# Shaping a minibinder for a YbaK/EbsC family protein

The target is a YbaK/EbsC family protein from an unclassified Micromonospora, possibly a single domain of it. Its binding site combines strands, loops and short helical stretches, with nonpolar patches set among charged side chains.

Target sequence: MTHSRDAVPTPMRILDRAGATYAVATHRAIRTSDDVAALLDFPVTRSVKTLAFQGPPDTVVLAVLPGPARLDYRGLAEAVGTSRSRLRPADPAVLDALDMEPGGASPLTDADGVITVFDVAVAGMGPVYCGSGRNDRTLQVDGRDLLRLARNPREAPITRAAD

The starting binder has 87 residues: MSFYYFGDLEDLDPDQAIEGYELLIKYYQKEVEKLEELIEELRSSKNKDPELIEILENAEKVKREDENLIIELKYMKKLVEERKRRQ

Predicted starting complex, target first:
């Protein structure tokens, strides 16, 4: 209960257990991508964002893509074998069950019933900034490690060109 | 135009984007309610402990930030609703 706020966030526990190299940046709460640019000393081009969805039945889908990219919603639905209409934005209560706050969504979880879809670019980006589960902490982790340690990982083209 | 957590809701189909905005609005409205309760409790206390004063000031700041975010989320939802209506 209250001890969960004192506990190490789940993404960090996963990284620690795996012996993976990562860094932590602590900052004021981030709620939007504009907050990232205003509050953190790193370019959005060195970040990935994690978008959370719910699909049938009782499946959580985490889409992980480069920060400046736009989601290919159709591509994501195809990657998980469902339709766009059945792939819906995740209720914050579902994120809370994953030990994640809105604005702090992370590629890393140990929960069952999660599929993590990485855009094909992520593994080759080298160190990237990503969510920690908390909106006041950001992790820097090699994209290959995120892919390796993610739950039920898949790689797919899930970004669209900015036009 | 910036996007908001849960990713780029603007990249979804209109119905799913509207749902996402509604979920976030409800979430932050609940946070504001919790902060209002905390603020009322701290303000009614006669304890002038500097740590409690700092907690009160931070709670007031976060509440204002959440309220502004709710306004922006409602605006973004309205924009999607208008685009859907024009189709």
């Amino acid at each position: 209960m209250t001890h969960s706020r004192d506990a190490v966030p789940t993404p960090m526990r996963i990284l620690d257990r795996a012996g993976a190299t990562y860094a932590v940046a602590t900052h004021r709460a981030i709620r939007t991508s504009d907050d990232v640019a205003a509050l953190l000393d790193f370019p959005v081009t060195r970040s990935v964002k994690t978008l959370a969805f719910q699909g049938p039945p009782d499946t959580v889908v985490l889409a992980v893509l480069p920060g400046p990219a736009r989601l290919d919603y159709r591509g994501l639905a195809e990657a998980v074998g469902t339709s766009r209409s059945r792939l819906r934005p995740a209720d914050p209560a579902v994120l809370d069950a994953l030990d994640m706050e809105p604005g702090g969504a992370s590629p890393l979880t140990d929960a069952d019933g999660v599929i993590t879809v990485f855009d094909v670019a992520v593994a080759g980006m080298g160190p990237v900034y990503c969510g920690s589960g908390r909106n006041d902490r950001t992790l820097q982790v090699d994209g290959r490690d995120l892919l390796r340690l993610a739950r039920n990982p898949r790689e797919a083209p899930i970004t669209r060109a900015a036009d | 135009m910036s996007f908001y957590y849960f990713g780029d809701l603007e990249d979804l189909d209109p119905d799913q984007a509207i749902e996402g905005y509604e979920l976030l609005i409800k979430y932050y409205q609940k946070e504001v309610e919790k902060l209002e309760e905390l603020i009322e409790e701290l303000r009614s206390s006669k304890n002038k402990d500097p740590e409690l004063i700092e907690i009160l000031e931070n709670a007031e700041k976060v509440k204002r930030e959440d309220e502004n975010l709710i306004i922006e989320l409602k605006y973004m939802k309205k924009l999607v609703e208008e685009r859907k209506r024009r189709q």

Every structure and outcome here is computed, and none is measured. Each variant is built on the current lead and compared with it. Residues belong to the binder unless marked as the target's.

## D8->K + L9->I + V62->D

Q: In helix 1, D8 forms a salt bridge with target K49 and L9 rests on target P89. In helix 3, V62 grazes target R31. Do these changes leave binding intact?

A: No, predicted binding is severely impaired, and the starting design stays. The variant finds no reliable pose. Placing lysine opposite target K49 plausibly turns attraction into repulsion, though the changes cannot be separated.

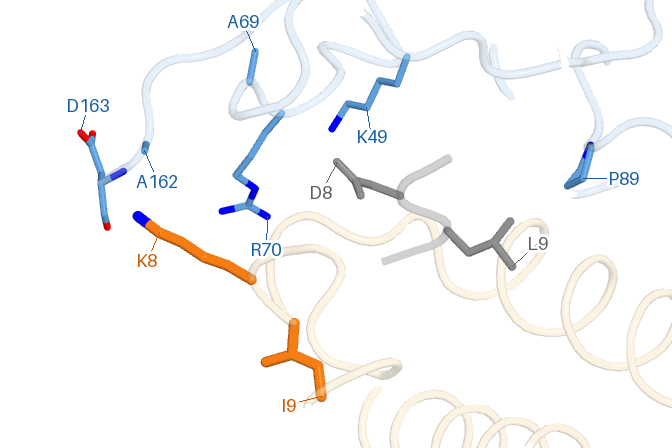
D8->K and L9->I overlaid near target K49, R70 and P89, with old side chains gray, new ones orange and target residues blue. Only one of the repeated predictions is pictured each time, with dashes for its possible hydrogen bonds; the text follows the consensus of the predictions, so the two can differ.

## V62->I

Q: V62 only brushes target R31. Is isoleucine an upgrade?

A: No, it is a predicted downgrade and is dropped. I62 makes no lasting contact. Extra hydrocarbon probably offers the arginine little, but so faint a contact hardly explains the loss.

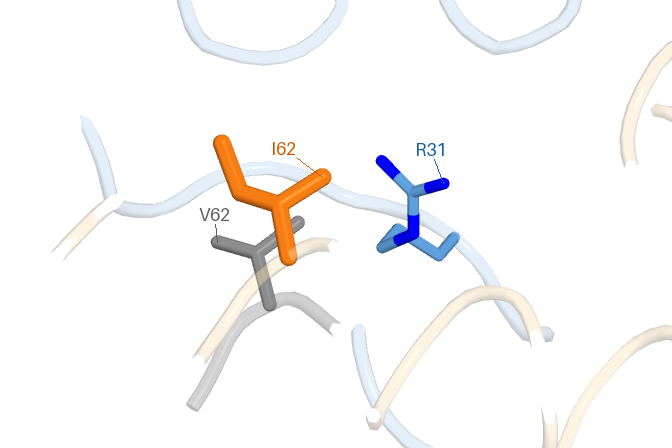
V62->I beside target R31.

## D11->Y + L12->V + D13->N

Q: D11 pairs with target R70 and hydrogen-bonds to the target L71 backbone. In the following loop, L12 contacts target F53, Y73 and P89, while D13 pairs with target R84. Would these changes be worth keeping?

A: No, predicted binding declines sharply. The binder adopts another pose, with Y11 against target H27, R28 and L39, and V12 against target L40. Removing two acids and shortening the leucine probably leaves too little to hold the original placement.

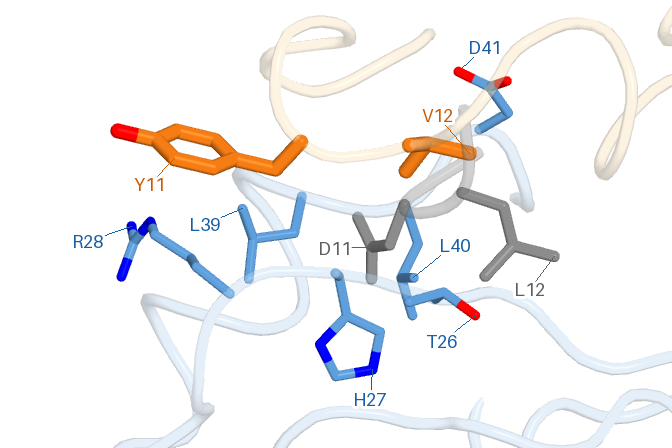
D11->Y and L12->V overlaid near target H27, R28, L39 and L40.

## S2->G + F3->Y + Y5->F + Q16->K

Q: In the N-terminal loop, S2 has no stable partner, F3 touches target K49, and Y5 touches target R31, T32 and G103. Q16, in helix 2, lies against target Y73 and P89. Do these changes improve recognition?

A: Yes, predicted recognition improves, and this becomes the current lead. M1 and Y3 form backbone hydrogen bonds with target T50, as G2 does with target G103. Y3 nestles among target A52, A90, P92, L95 and P102, also bonding to the target A90 backbone. F5 covers target I30 through S33 and V36, and K16 bonds to the target S85 backbone.

Glycine's flexibility may let the terminus settle against the target strand, but no single change can claim the gain.

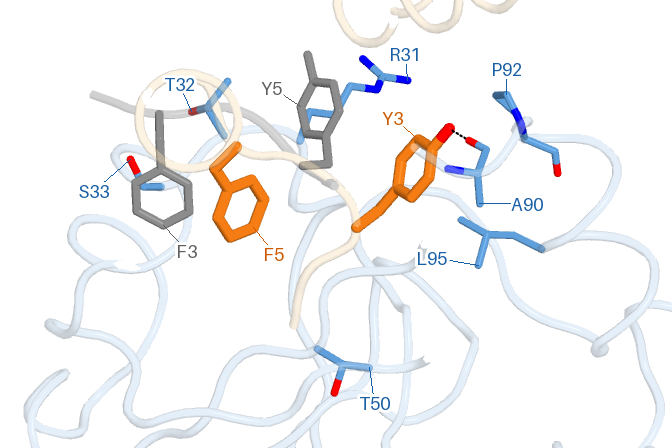
F3->Y and Y5->F overlaid near target R31, T32, T50, A90, P92 and L95.

## M1->V + D11->E + K16->L + L23->K

Q: M1 sits among target V36, F42, S47, Y129 and T138. D11 pairs with target R70 and R160, K16 bonds to target S85, and L23 in helix 2 touches target P89 and D91. Judge this variant: does binding drop?

A: Yes, it drops steeply in the prediction, so the lead stands. V1 lacks the backbone bond to target T50, though it makes others. E11 keeps its salt bridges but loses the bond to target L71, and L16 loses the bond to target S85. K23 gains one to target P89, while Y3 loses part of its seat. Several anchors seem to loosen together.

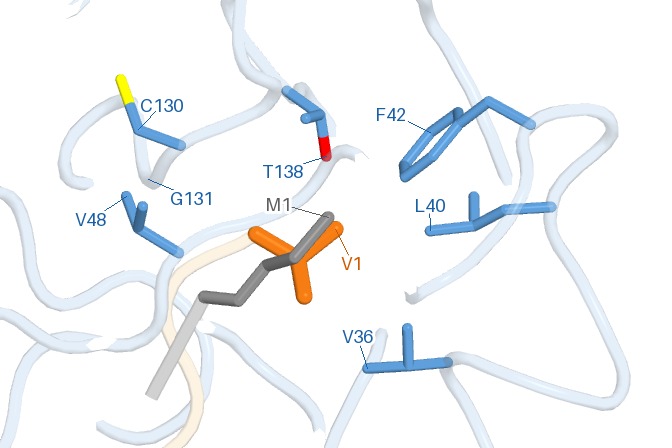
M1->V among target V36, L40, F42 and V48.

## Y4->L + D13->P + L52->S

Q: Y4 bonds to the backbones of target A52 and A90 and touches target P89. D13 contacts target Y73 and R84, and L52 in helix 3 has no lasting target contact. Assume these changes are introduced. Is binding predicted to drop?

A: No, it is predicted to stay about level, and the lead is unchanged. L4 and S52 have no persistent partners, and P13 keeps only target Y73. The lost bonds may be dispensable, or the effects may cancel.

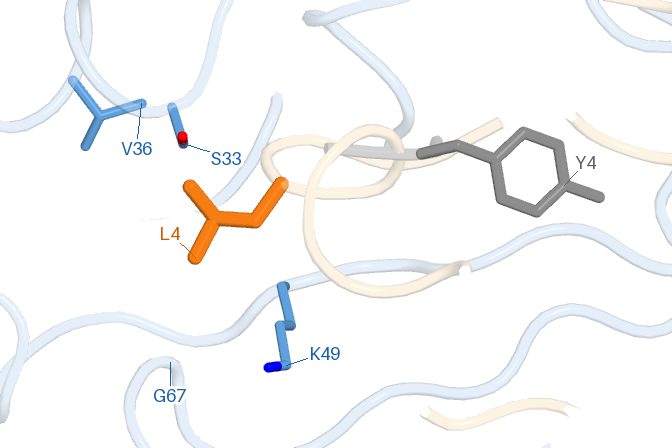
Y4->L overlaid near target S33, V36 and K49.

## G7->E + V62->D + D66->N

Q: G7 in helix 1 has no regular partner. In helix 3, V62 skims target R31 and D66 forms a salt bridge with it. Do these changes leave binding intact?

A: Yes, and predicted binding improves, giving a new lead. E7 hydrogen-bonds to target S33, D62 pairs with target R28 and R31, and N66 holds target R31 through a hydrogen bond. Moving the negative charge within reach of both arginines may help, although it is not tested alone. V62->D also appeared in the first variant, which shows how little a combined result says about one member.

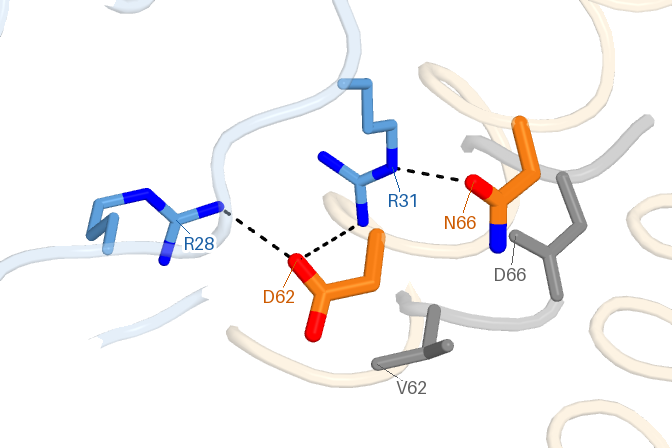
V62->D and D66->N beside target R28 and R31.

## Y3->M + D8->I + D11->Y

Q: Y3 occupies the pocket by target P92 and L95, D8 pairs with target K49, and D11 with target R70 and R160. Is this set an upgrade?

A: No, it is a major predicted downgrade and is discarded. No dependable pose emerges. Losing an aromatic anchor and both acids at once is the likely cause.

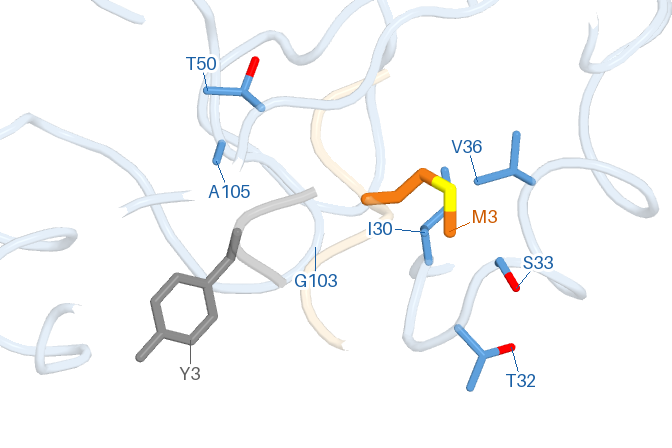
Y3->M overlaid near target I30, T32, T50 and G103.

## Y3->W + D13->Q + N66->W

Q: Y3 both fills its pocket and bonds to target A90. D13 pairs with target R84, and N66 bonds to target R31. Would these changes be worth adopting?

A: No, predicted binding falls a long way. W3 retains target T50, L95 and P102 but loses target A52, A90 and P92. Q13 makes only glancing contacts, and W66 leans on target R31 without a hydrogen bond. Tryptophan is bulkier and lacks tyrosine's hydroxyl, so it may fit poorly, though the other changes could contribute.

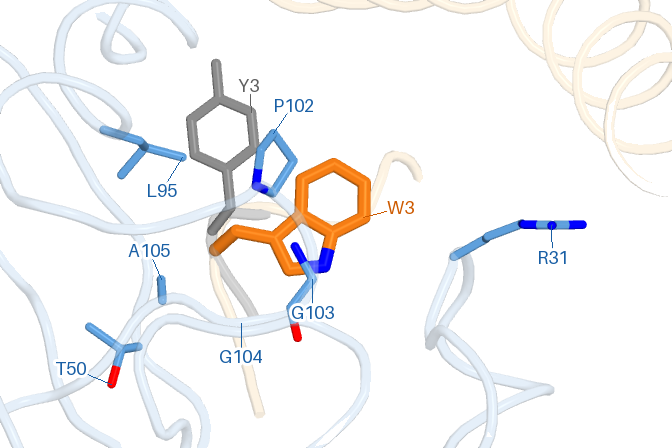
Y3->W near target T50, L95 and P102.

## D8->Q

Q: D8 lies against target K49 and L51, forming a salt bridge with the lysine. Does glutamine improve recognition?

A: No, predicted recognition worsens, and D8 stays. Q8 scarcely reaches either residue, while M1 and G2 lose backbone bonds to target A105 and, for G2, target G103. This isolated change suggests that the charge pair also helps position the terminus.

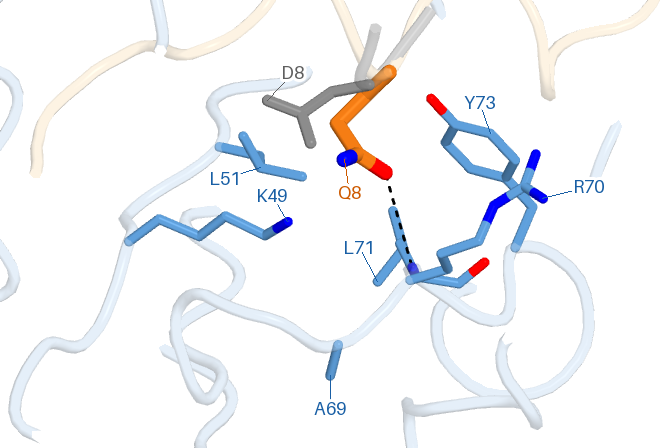
D8->Q near target K49, L51 and Y73.

## Y4->L

Q: In the current lead, Y4 touches target P89 and bonds to the target A90 backbone. Judge leucine on its own: does binding drop?

A: No, predicted binding climbs, and the variant takes the lead. L4 sits against target F53 and P89, although E19 loses its salt bridge with target R88. A compact nonpolar side chain apparently suits this patch. Its earlier neutral showing came with other changes and on a different lead.

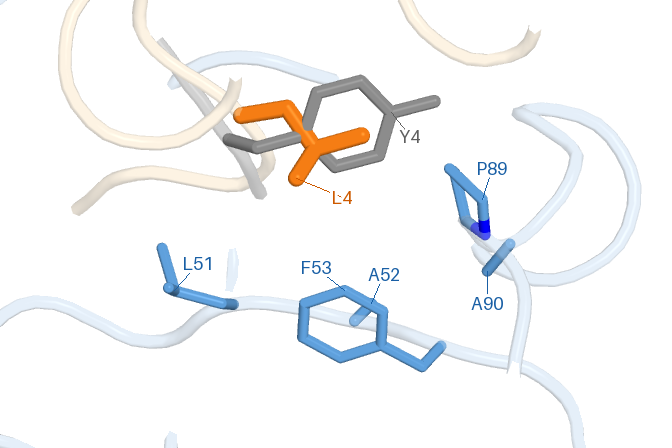
Y4->L beside target F53, P89 and A90.

## D13->P + L23->H + E65->A

Q: D13 pairs with target R84, L23 covers target P89, D91 and P92, and E65 in helix 3 pairs with target R28 and R31. Assume all three change. Is binding predicted to drop?

A: No, it is predicted to hold roughly level, and the lead remains. P13 and A65 give up their salt bridges, and L4 loses target F53. H23 bonds to the target P89 backbone, and E19 regains target R88. The surrendered bridges seem individually unessential, or are compensated.

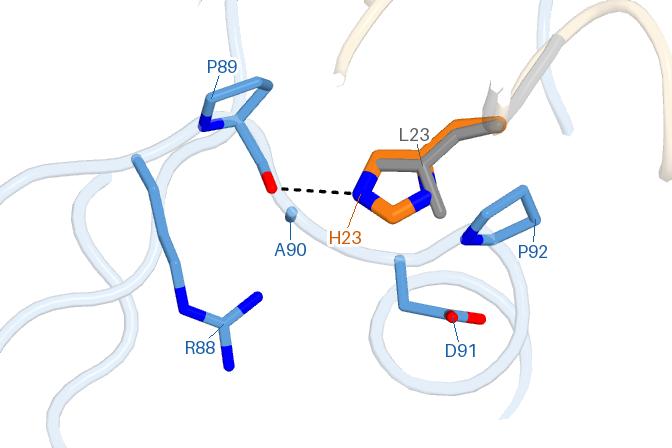
L23->H near target R88, P89, D91 and P92.

## L23->H

Q: L23 rests on target P89, D91 and P92. Does histidine alone leave binding intact?

A: Yes, predicted binding is essentially untouched, so leucine is retained. H23 preserves those contacts and adds the bond to target P89. Again E19 regains target R88 as L4 loses target F53, perhaps an even trade.

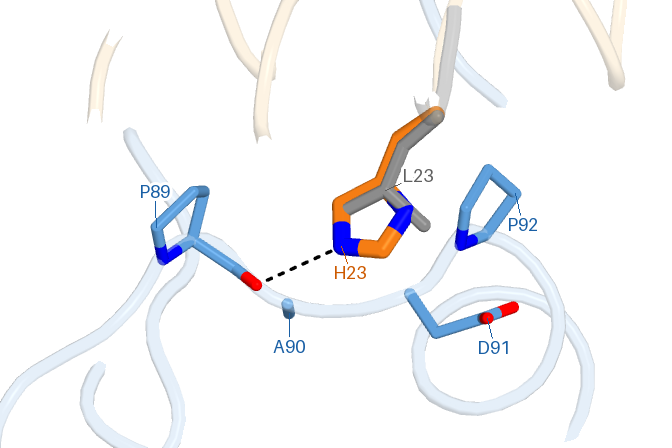
L23->H beside target P89, D91 and P92.

## E10->K + D13->P + E19->L

Q: E10 in helix 1 brushes target R70, D13 pairs with target R84, and E19 in helix 2 grazes target R88 and P89. Is this set an upgrade?

A: No, it is a predicted downgrade and is set aside. K10 has no lasting contact, P13 keeps target Y73, and L19 lies against target R88. D11 loses its bond to target L71. Since proline was tolerated in other combinations, removing more acids near these arginines is the likelier problem.

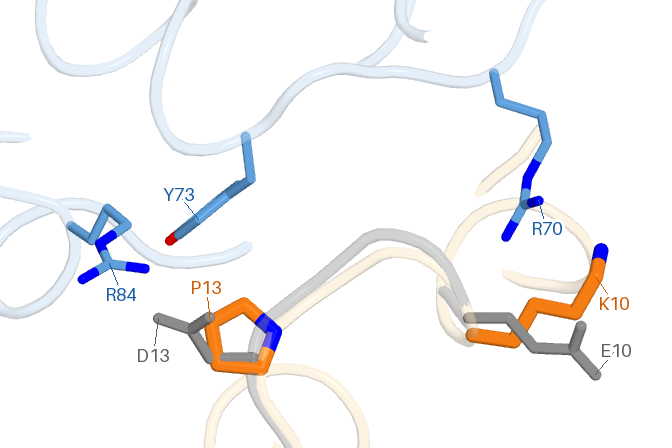
D13->P and E10->K near target R70, Y73 and R84.

## L69->K

Q: L69, in helix 3, lies against target R31. Would lysine be worth keeping?

A: No, predicted binding declines heavily. K69 touches target T32 instead, and the terminus rearranges, with M1 losing target F42, L4 losing target F53, and F5 losing target I30. A positive charge beside the arginine probably disturbs packing well beyond this position.

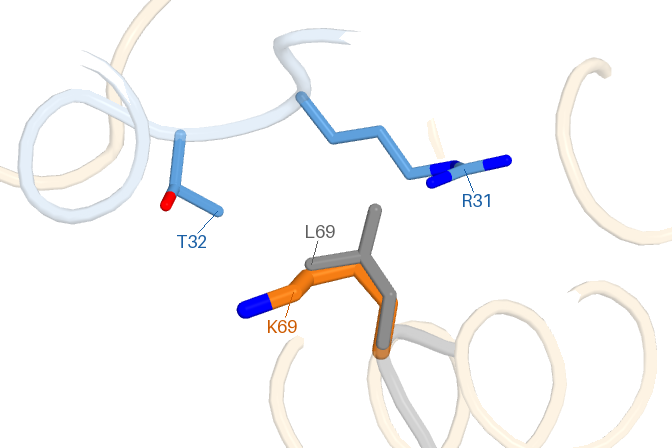
L69->K near target R31 and T32.

## What the predictions favor

The best design is the lead obtained with Y4->L alone. It carries S2->G + F3->Y + Y4->L + Y5->F + G7->E + Q16->K + V62->D + D66->N. Its modelled interface is confident, and its predicted binding is far better than the starting design's.

Final sequence: MGYLFFEDLEDLDPDKAIEGYELLIKYYQKEVEKLEELIEELRSSKNKDPELIEILENAEKDKRENENLIIELKYMKKLVEERKRRQ

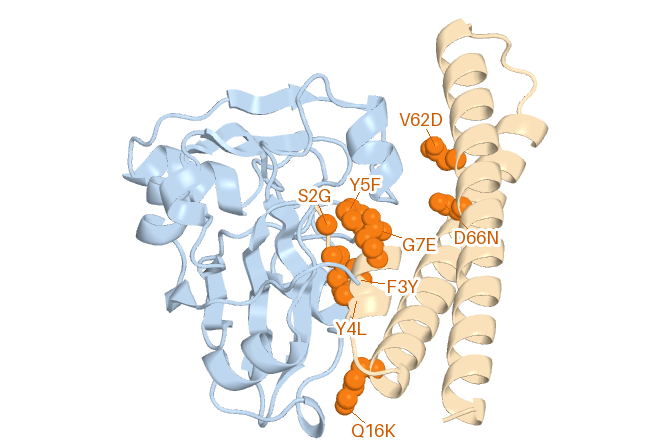
The final complex, with the target pale blue, the binder pale orange and side chains that differ from the start as orange spheres.

The predictions favor an N-terminus that pairs backbone to backbone with target T50 and G103 through A105, with methionine at position 1 and glycine at 2. They favor tyrosine at 3 in the pocket by target P92 and L95, leucine at 4 against target F53 and P89, and phenylalanine at 5 near target I30 and V36. Of these choices, only leucine is tested alone.

Around this core, they favor aspartates at 8 and 11 facing target K49 and R70, leucine at 12 on target F53 and Y73, and lysine at 16 reaching the target S85 backbone. Target R31 appears best met by an acid at 62, a polar partner at 66 and leucine at 69. Positions 13, 23 and 65 look more forgiving.

The clearest things to avoid are neutralizing D8, putting lysine at 69 and enlarging position 62 to isoleucine. Replacing Y3 or D11 also looks risky, though that evidence comes only from combined changes.